Substitutions in an antibody Fv against a hemerythrin-like domain-containing protein

The target was a hemerythrin-like domain-containing protein from Pseudomonadota.

Target sequence (residues written without a prefix): MMNLTTHLSAVHRHCDDSFAALEQAVRQQDWAGADALCASFCEEMAQHFADEENRLFQALEAATGMRGGPTAVMRFEHEQMRELMEDLNRDLLQRDARGVAATCDTLLVLMQQHNMKEENILYPMCDSRIPDAATLLQELRHVTP

Starting Fv (H: for heavy and L: for light, each numbered sequentially): VH: QVQLQESGPGLVKPSETLSLTCTVSGFSVGDYHRHWVRQAPGKGLEWLGVILDNGYAGYNTPFTSRLTISVDTSKNQFSLKLSSVTAADTAVYYCARTDLTTIDHWGQGTLVTVSS VL: EIVLTQSPDFQSVTPKEKVTITCRASQSLLIGLHWYQQKPDQSPKLLIKHASKLMSGIPSRFSGSGSGTDFTLTINSLEAEDAATYYCQQLGAYLATFGQGTKLEIK

Modelled complex:
């Protein structure tokens, strides 16, 4: 059955695949490829974060009345990842292979922990607590390329 | 250039409400998360709370019943109200902002004395 | 609630020496640990963000390291102007905690 959890988890797998491709390009010292893959990855992450912050988190906050709960944690982790993506772009511009690898290692750990919390806790909560989750799902599928 | 400046009464009587305003320039108050921090004389920094761009306010646990942080985007200001003050609330009060996840700019601080 | 415990509380140091200040968190942190310097009668100043990233304009003698629960601020060749109180600070889910501070004085 397609629900918010299944759909958004699949978006995470797509972002994971884009990140892995970027990591591979860096290991091969394919700097032009890494530039393009980093731009695609950051754009996909930005869109995913915006979909969550502007639609999913807002809907859960409205349904539960909680703005300082699990969605606040997720919003803050999005900001941490945005800062790491800024560092990643800076390291790529400088062709700092060791800096890029270190930032990617840190970002990977944060993404994995963040995604685990969303997939196992937050997204199931959204499916059970948001009154019209099916309508929200259709909105997210129509705005997500 | 980013600037934050605290203003308000320097003397407040016990049991009354401490009210401070932070006026910001060089950025829009609505584009950042806004914090209040205080420091009692000779003591360390004590975080009081934050107000986010979505209107959520988070407070340090001892202050949850007495503290209100609010924002006025049209005046480029945010404010602190601390009710039922005692001498223990005597401190230098700082306003501050978060760029993304880090408090990167601070006001100069204003001393508030609670004295009968 | 996350508690940050700094060590030492106070240290009297000789110029040119290496100084190490530690911060221990009650819970594991990823990148949410920051270091501030506060000189007398001044506002705090951000030195290091995310445990190890030196802020622009901060002298290279300052460095930060650590992960998990154990973090370190190092001043490799102390100068007289470094006499100040140093705070570690965590920020997570927009909520913040400061360590109790470490005061450095020049011998």
């Amino acid at each position: 059955m397609m629900n918010l959890t299944t759909h958004l988890s699949a978006v995470h797998r797509h972002c994971d695949d884009s990140f892995a491709a970027l990591e591979q390009a860096v290991r091969q010292q394919d700097w032009a490829g890494a530039d393009a893959l980093c731009a695609s990855f950051c754009e996909e992450m930005a869109q995913h974060f915006a979909d969550e912050e502007n639609r999913l988190f807002q809907a859960l906050e409205a349904a539960t009345g909680m703005r300082g709960g699990p969605t606040a944690v997720m919003r803050f982790e999005h900001e941490q990842m945005r800062e790491l993506m800024e560092d990643l772009n800076r390291d790529l511009l400088q062709r700092d292979a060791r800096g890029v690898a270190a930032t990617c290692d840190t970002l990977l750990v944060l993404m994995q922990q963040h995604n685990m919390k969303e997939e196992n806790i937050l997204y199931p909560m959204c499916d059970s607590r948001i009154p019209d989750a099916a309508t929200l799902l259709q909105e997210l599928r129509h705005v997500t390329p | 250039q980013v600037q934050l400046q605290e203003s308000g009464p320097g003397l407040v009587k016990p049991s009354e409400t401490l009210s401070l305003t932070c006026t910001v320039s060089g950025f829009s108050v609505g584009d950042y998360h806004r914090h209040w921090v205080r420091q009692a004389p000779g003591k360390g920094l004590e975080w009081l709370g934050v107000i986010l761009d979505n209107g959520y306010a988070g407070y340090n646990t001892p202050f949850t019943s007495r503290l209100t942080i609010s924002v006025d985007t049209s005046k480029n200001q945010f404010s602190l109200k601390l009710s039922s003050v005692t001498a223990a609330d005597t401190a230098v009060y700082y306003c501050a902002r978060t760029d993304l996840t880090t408090i990167d700019h601070w006001g100069q601080g204003t001393l508030v004395t609670v004295s009968s | 609630e996350i508690v940050l415990t700094q060590s030492p509380d106070f240290q009297s140091v000789t110029p040119k020496e290496k100084v190490t200040i530690t911060c221990r968190a009650s819970q594991s942190l990823l990148i949410g640990l920051h270091w501030y310097q506060q000189k007398p009668d001044q506002s705090p100043k951000l030195l290091i963000k995310h445990a190890s990233k030196l802020m622009s304009g901060i002298p290279s003698r300052f460095s930060g390291s650590g992960s998990g629960t154990d973090f370190t601020l190092t001043i490799n060749s102390l100068e007289a102007e470094d006499a100040a109180t140093y705070y570690c600070q965590q920020l997570g889910a927009y909520l913040a905690t400061f360590g109790q501070g470490t005061k450095l004085e020049i011998k």

All structures and outcomes here were computed predictions, and none was tested experimentally.

The first mutant carried H:T102N, at a CDR-H3 threonine that only grazed the target's E83. It underperformed the starting design in silico and was set aside. No reliable pose emerged for the mutant, so its contacts could not explain the result. The threonine may have helped to shape the loop.

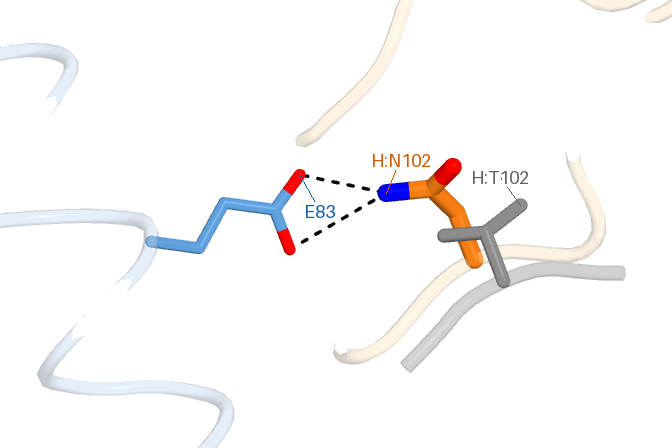
H:T102N near E83, with the old side chain in gray, the new one in orange and target residues in blue. In every panel, a dashed line is a polar contact in that particular model; the description keeps to bonds found in a majority of the models.

H:L100R replaced a CDR-H3 leucine that rested against E83. The modelled interaction got much stronger, and this mutant became the incumbent. The arginine still lay against E83 and added salt bridges to E79 and E86. Elsewhere, H:N54 gained hydrogen bonds with R67, and L:A93 picked up F76 as L:Y94 lost it. E79, E83 and E86 lined one face of a helix, and a long, positively charged side chain probably suited that acidic strip far better than a hydrocarbon did.

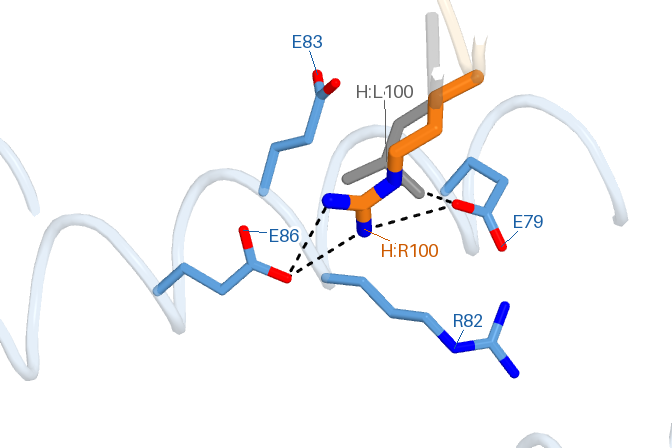
H:L100R with target residues E79, R82, E83 and E86.

L:G32F put an aromatic ring on a CDR-L1 glycine that had no consistent contact with the target. The substitution was predicted to boost binding and was carried forward alongside H:L100R. The phenylalanine settled against Q80, L84 and L110, while neighbouring L:I31 exchanged Q80 for T106 and H:R100 also packed against E79. The likely benefit was that the ring covered a largely hydrophobic patch that glycine had no side chain to reach.

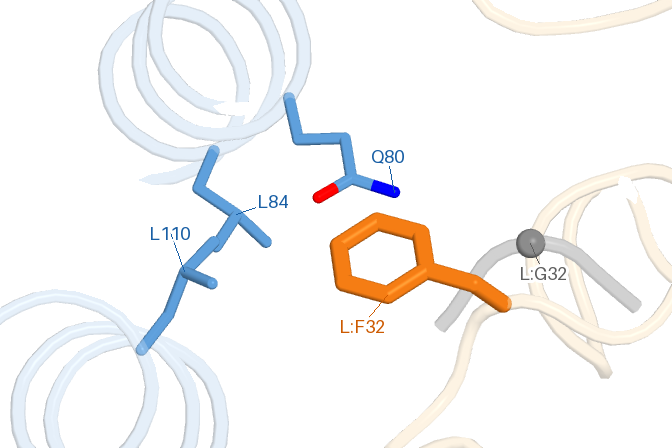
L:G32F with target residues Q80, L84 and L110.

The double mutant H:R100K/L:A93W changed both the arginine that paired with E79 and E86 and a CDR-L3 alanine that touched V73 and F76. It underperformed the incumbent in silico, and neither substitution was kept. Lysine retained the E86 salt bridge and the contact with E83 but lost E79. Tryptophan held on to V73 but lost F76, and L:I31 gained L84. Either the lysine's shorter reach or the tryptophan's bulk could have been responsible, since neither was tried alone.

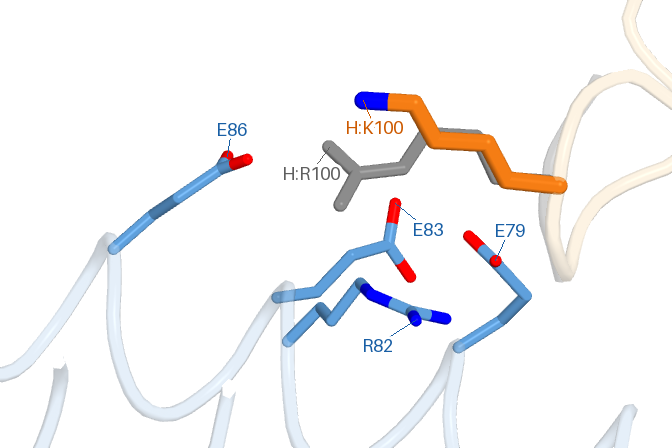
H:R100K with target residues E79, R82, E83 and E86.

H:T101W enlarged a CDR-H3 threonine that sat among F76, E79, Q80 and E83 and was hydrogen-bonded to E83. This was predicted to diminish binding sharply, so the incumbent stood. The tryptophan still met F76, E79 and E83, but the hydrogen bond and the Q80 contact were gone. H:R100 also stopped packing against E83, and L:Y94 against A72. The site appeared to need a small polar residue, with an indole disturbing its neighbours.

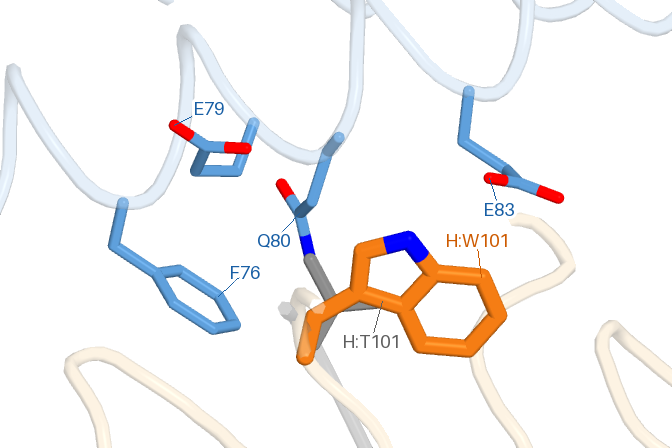
H:T101W with target residues F76, E79, Q80 and E83.

H:T101Y exchanged the same threonine, with its hydrogen bond to E83, for an aromatic residue that also bore a hydroxyl. The modelled interaction got much weaker than the incumbent's, and threonine stayed. Tyrosine touched the same target residues and bonded to the backbone of E79, but it did not bond to E83. H:N54 lost its packing against R67, as did H:R100 against E79. Both aromatics thus gave up the E83 bond, which suggested that the hydroxyl was useful only on a short side chain.

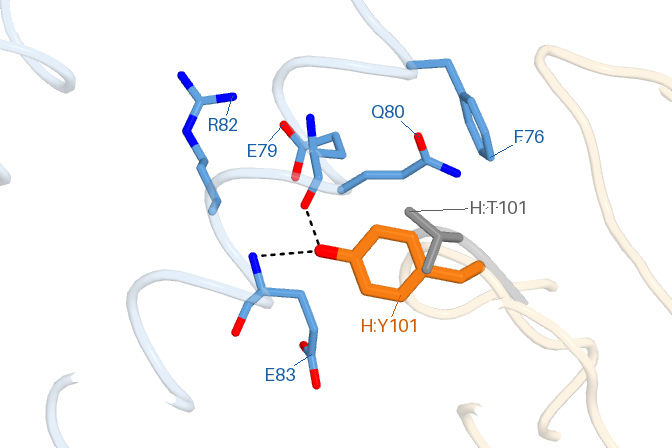
H:T101Y with target residues F76, E79, Q80, R82 and E83.

In H:R100H, histidine took the place of the arginine that lay along E83 and bridged to E79 and E86. The mutant underperformed in silico and was dropped. Histidine packed against E79 and hydrogen-bonded to it, but formed no salt bridge, and L:A93 lost F76. Being shorter and mostly uncharged at neutral pH, it presumably could neither span the acidic strip nor offset its charge.

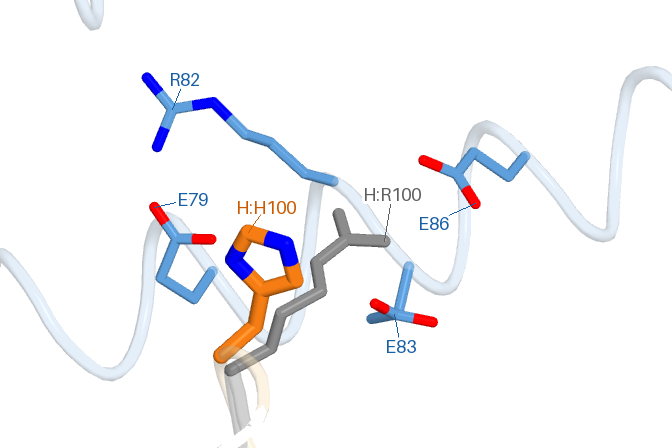
H:R100H with target residues E79, R82, E83 and E86.

H:T98Q/L:Y94T altered a CDR-H3 threonine with no lasting target contact and a CDR-L3 tyrosine that, in the incumbent, leaned on G68, A72 and V73. The pair outperformed the incumbent in silico, and both substitutions were carried forward. The glutamine only brushed F76, the new threonine only brushed G68, and L:I31 gained L84. These light contacts did not readily explain the improvement. The loops may have settled more comfortably, but neither substitution could be credited separately.

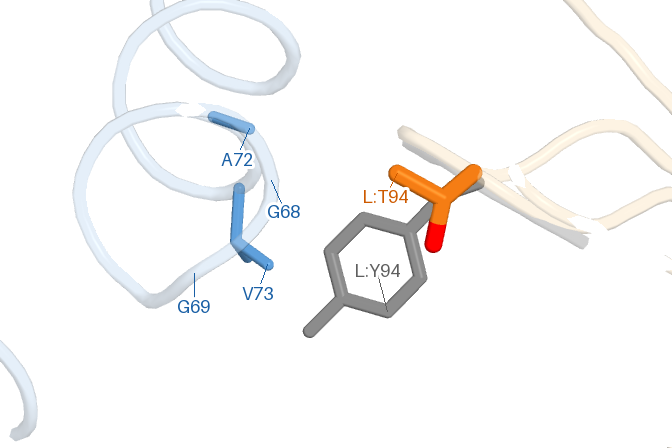
L:Y94T with target residues G68, G69, A72 and V73.

L:I31W replaced a CDR-L1 isoleucine lying against L84 and T106. It was predicted to diminish binding greatly and was not retained. Tryptophan reached the same residues, but the antibody shifted on the target. H:H33 and H:V50 came against F76 and H:L52 against A72, while H:N54 and H:Y56 lost their hold on R67. The larger ring probably could not fit without displacing the rest of the Fv.

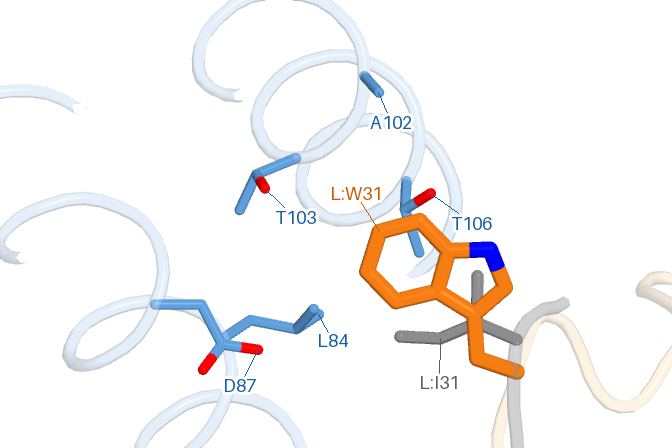
L:I31W with target residues L84, D87, A102, T103 and T106.

L:L91N swapped a CDR-L3 leucine that contacted F76 for a polar residue of similar size. Predicted binding was essentially unchanged, and the incumbent remained. The asparagine made only glancing contact with F76, while H:N54 gained a backbone hydrogen bond to R67. Either the leucine's packing contributed little or the new bond made up for it.

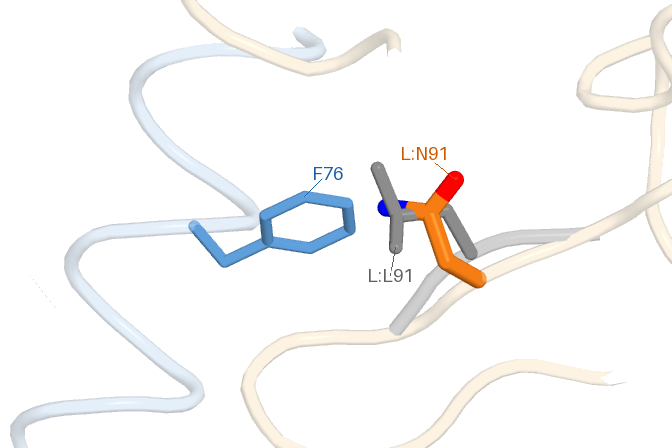
L:L91N with target residue F76.

H:D104P introduced proline at a CDR-H3 aspartate that did not engage the target. The mutant ran level with the incumbent in silico and was not adopted. Proline also stayed clear of the target, although L:L30 lost T106 and L:I31 lost L84. Neither those contacts nor the aspartate's charge seemed to matter much.

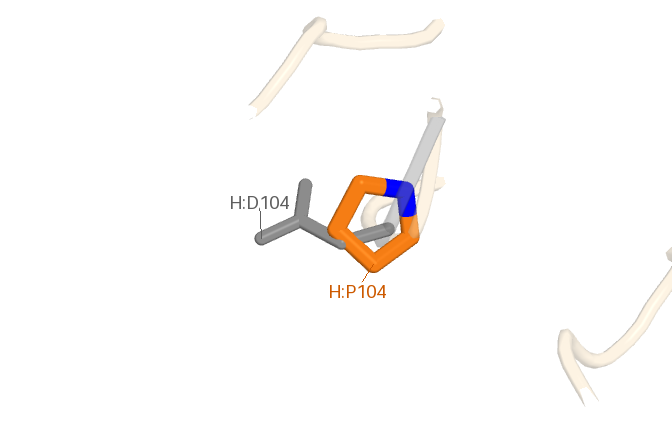
H:D104P, with no target residue close enough to be drawn.

L:G92Y added a large side chain to a CDR-L3 glycine that just skimmed F76. The modelled interaction got weaker, so glycine was kept. The tyrosine hydrogen-bonded to Q113 and, through its backbone, to Q80. However, the salt bridge from L:K49 to E83 disappeared, along with the contacts of L:A93 with F76 and L:I31 with L84. Making room for the ring apparently cost more than the new bonds returned.

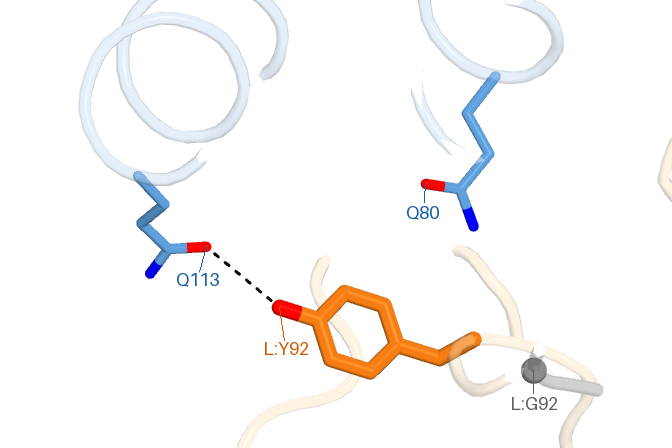
L:G92Y with target residues Q80 and Q113, the old binder laid onto the new pose.

L:L29I exchanged a CDR-L1 leucine without regular target contact for its isomer. It made no appreciable difference to predicted binding and was left out. Isoleucine did not engage the target either, and L:I31 lost L84. A conservative change outside the contact surface presumably left the loop much as it was.

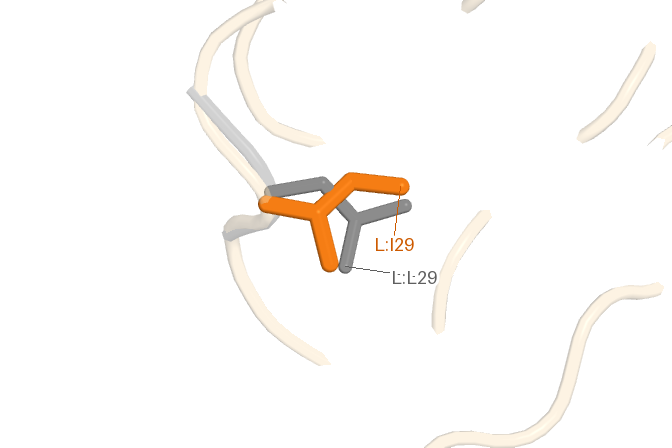
L:L29I, with no target residue near enough to show.

H:G30S/H:D104P combined a serine in CDR-H1 with the CDR-H3 proline, at positions that both lacked persistent target contacts. The modelled interaction stayed about as strong, and the incumbent was retained. Neither new residue took up a contact, although H:N54 gained a backbone hydrogen bond to R67. Both sites seemed too peripheral for these changes to count.

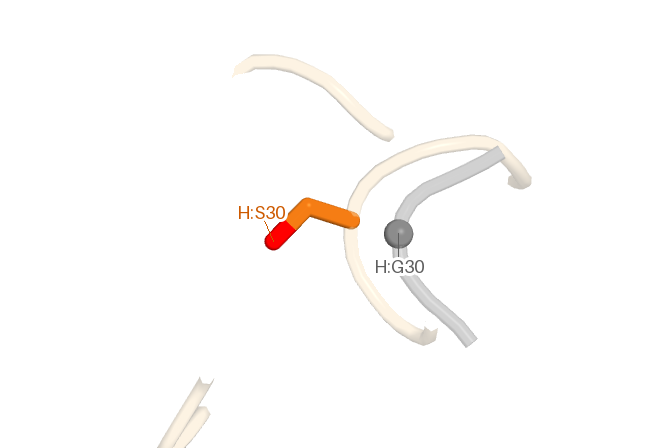
H:G30S, with no target residue within drawing range.

H:D104L gave the same non-contacting aspartate a hydrophobic replacement. The mutant roughly matched the incumbent in silico and was not taken further. Leucine remained off the target, and as with proline alone, L:L30 lost T106 and L:I31 lost L84. That such different side chains fared alike suggested a tolerant position.

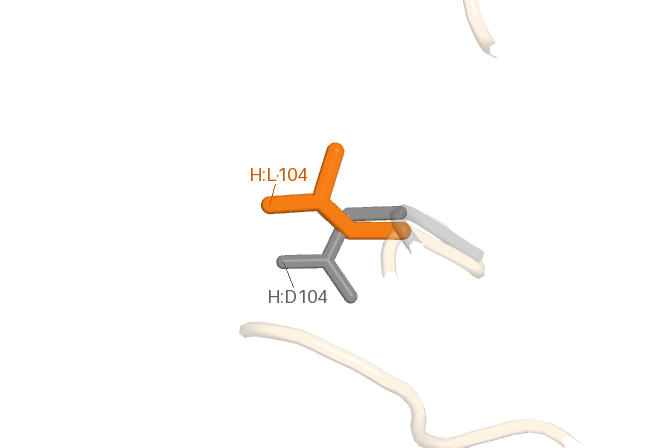
H:D104L, with no target residue close enough to appear.

H:G58A/H:D104P paired the proline with alanine at a CDR-H2 glycine, and neither original residue had a stable contact with the target. Predicted binding held steady, leaving the incumbent in place. The alanine lightly touched R67, G68, G69 and A72, the proline stayed clear, and L:I31 lost L84. A methyl group at the edge of that target loop probably buried too little surface to help.

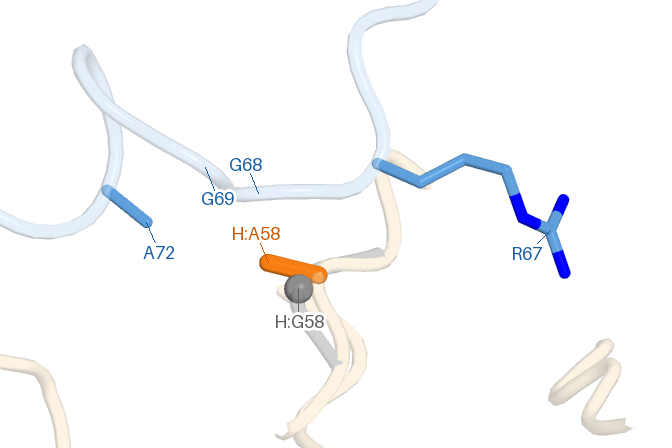
H:G58A with target residues R67, G68, G69 and A72, the old binder laid onto the new pose.

L:G92A added a methyl group to the CDR-L3 glycine that skimmed F76. The mutant performed on a par with the incumbent in silico and was not kept. Alanine made the same marginal contact with F76. Taken with the tyrosine result, this implied room for a small side chain, though no evident benefit from one.

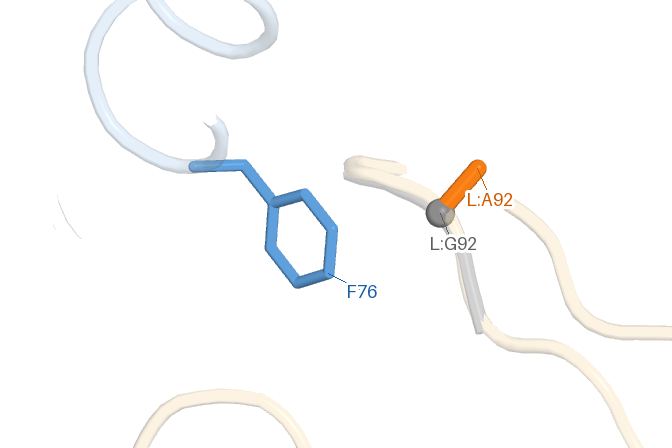
L:G92A with target residue F76.

The best design overall was H:T98Q/H:L100R/L:G32F/L:Y94T, which far outperformed the starting Fv in silico and had a confidently predicted interface.

Its sequence was: VH: QVQLQESGPGLVKPSETLSLTCTVSGFSVGDYHRHWVRQAPGKGLEWLGVILDNGYAGYNTPFTSRLTISVDTSKNQFSLKLSSVTAADTAVYYCARQDRTTIDHWGQGTLVTVSS VL: EIVLTQSPDFQSVTPKEKVTITCRASQSLLIFLHWYQQKPDQSPKLLIKHASKLMSGIPSRFSGSGSGTDFTLTINSLEAEDAATYYCQQLGATLATFGQGTKLEIK

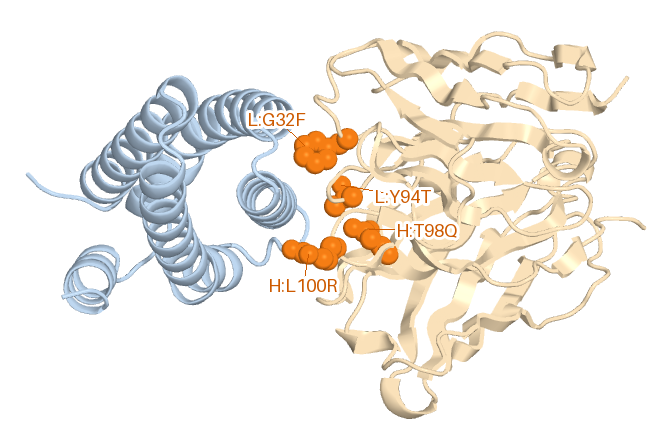
The whole final complex, with the target in pale blue, the binder in pale orange and the side chains that differ from the start as orange spheres.

Above all, the predictions favored a binder that complemented the acidic helix face formed by E79, E83 and E86. Arginine at H:100 formed salt bridges across that face in the best design. It did better than leucine or histidine, while lysine fell short in a double mutant. Next to it, H:101 was best served by a small threonine hydrogen-bonded to E83. L:K49 and L:H50 also engaged E83, and L:K53 paired with D87 despite lying near the like-charged R90, but these positions were not varied.

The predictions also favored hydrophobic cover over L84, T106, V109 and L110, supplied by phenylalanine at L:32, isoleucine at L:31 and the unvaried L:L30. L:L91 and L:A93 met F76, although asparagine was tolerated at L:91, and H:N54 and H:Y56 held the loop at R67 and G68. Glutamine at H:98 and threonine at L:94 were supported only as a pair.

The changes to avoid, by these predictions, were large aromatics at H:101, L:31 and L:92, loss of the arginine at H:100, and asparagine at H:102. The substitutions tried at H:30, H:58, H:104 and L:29 offered no clear gain. Aromatic bulk was favored where it covered open hydrophobic surface, and disfavored where it disrupted existing polar contacts.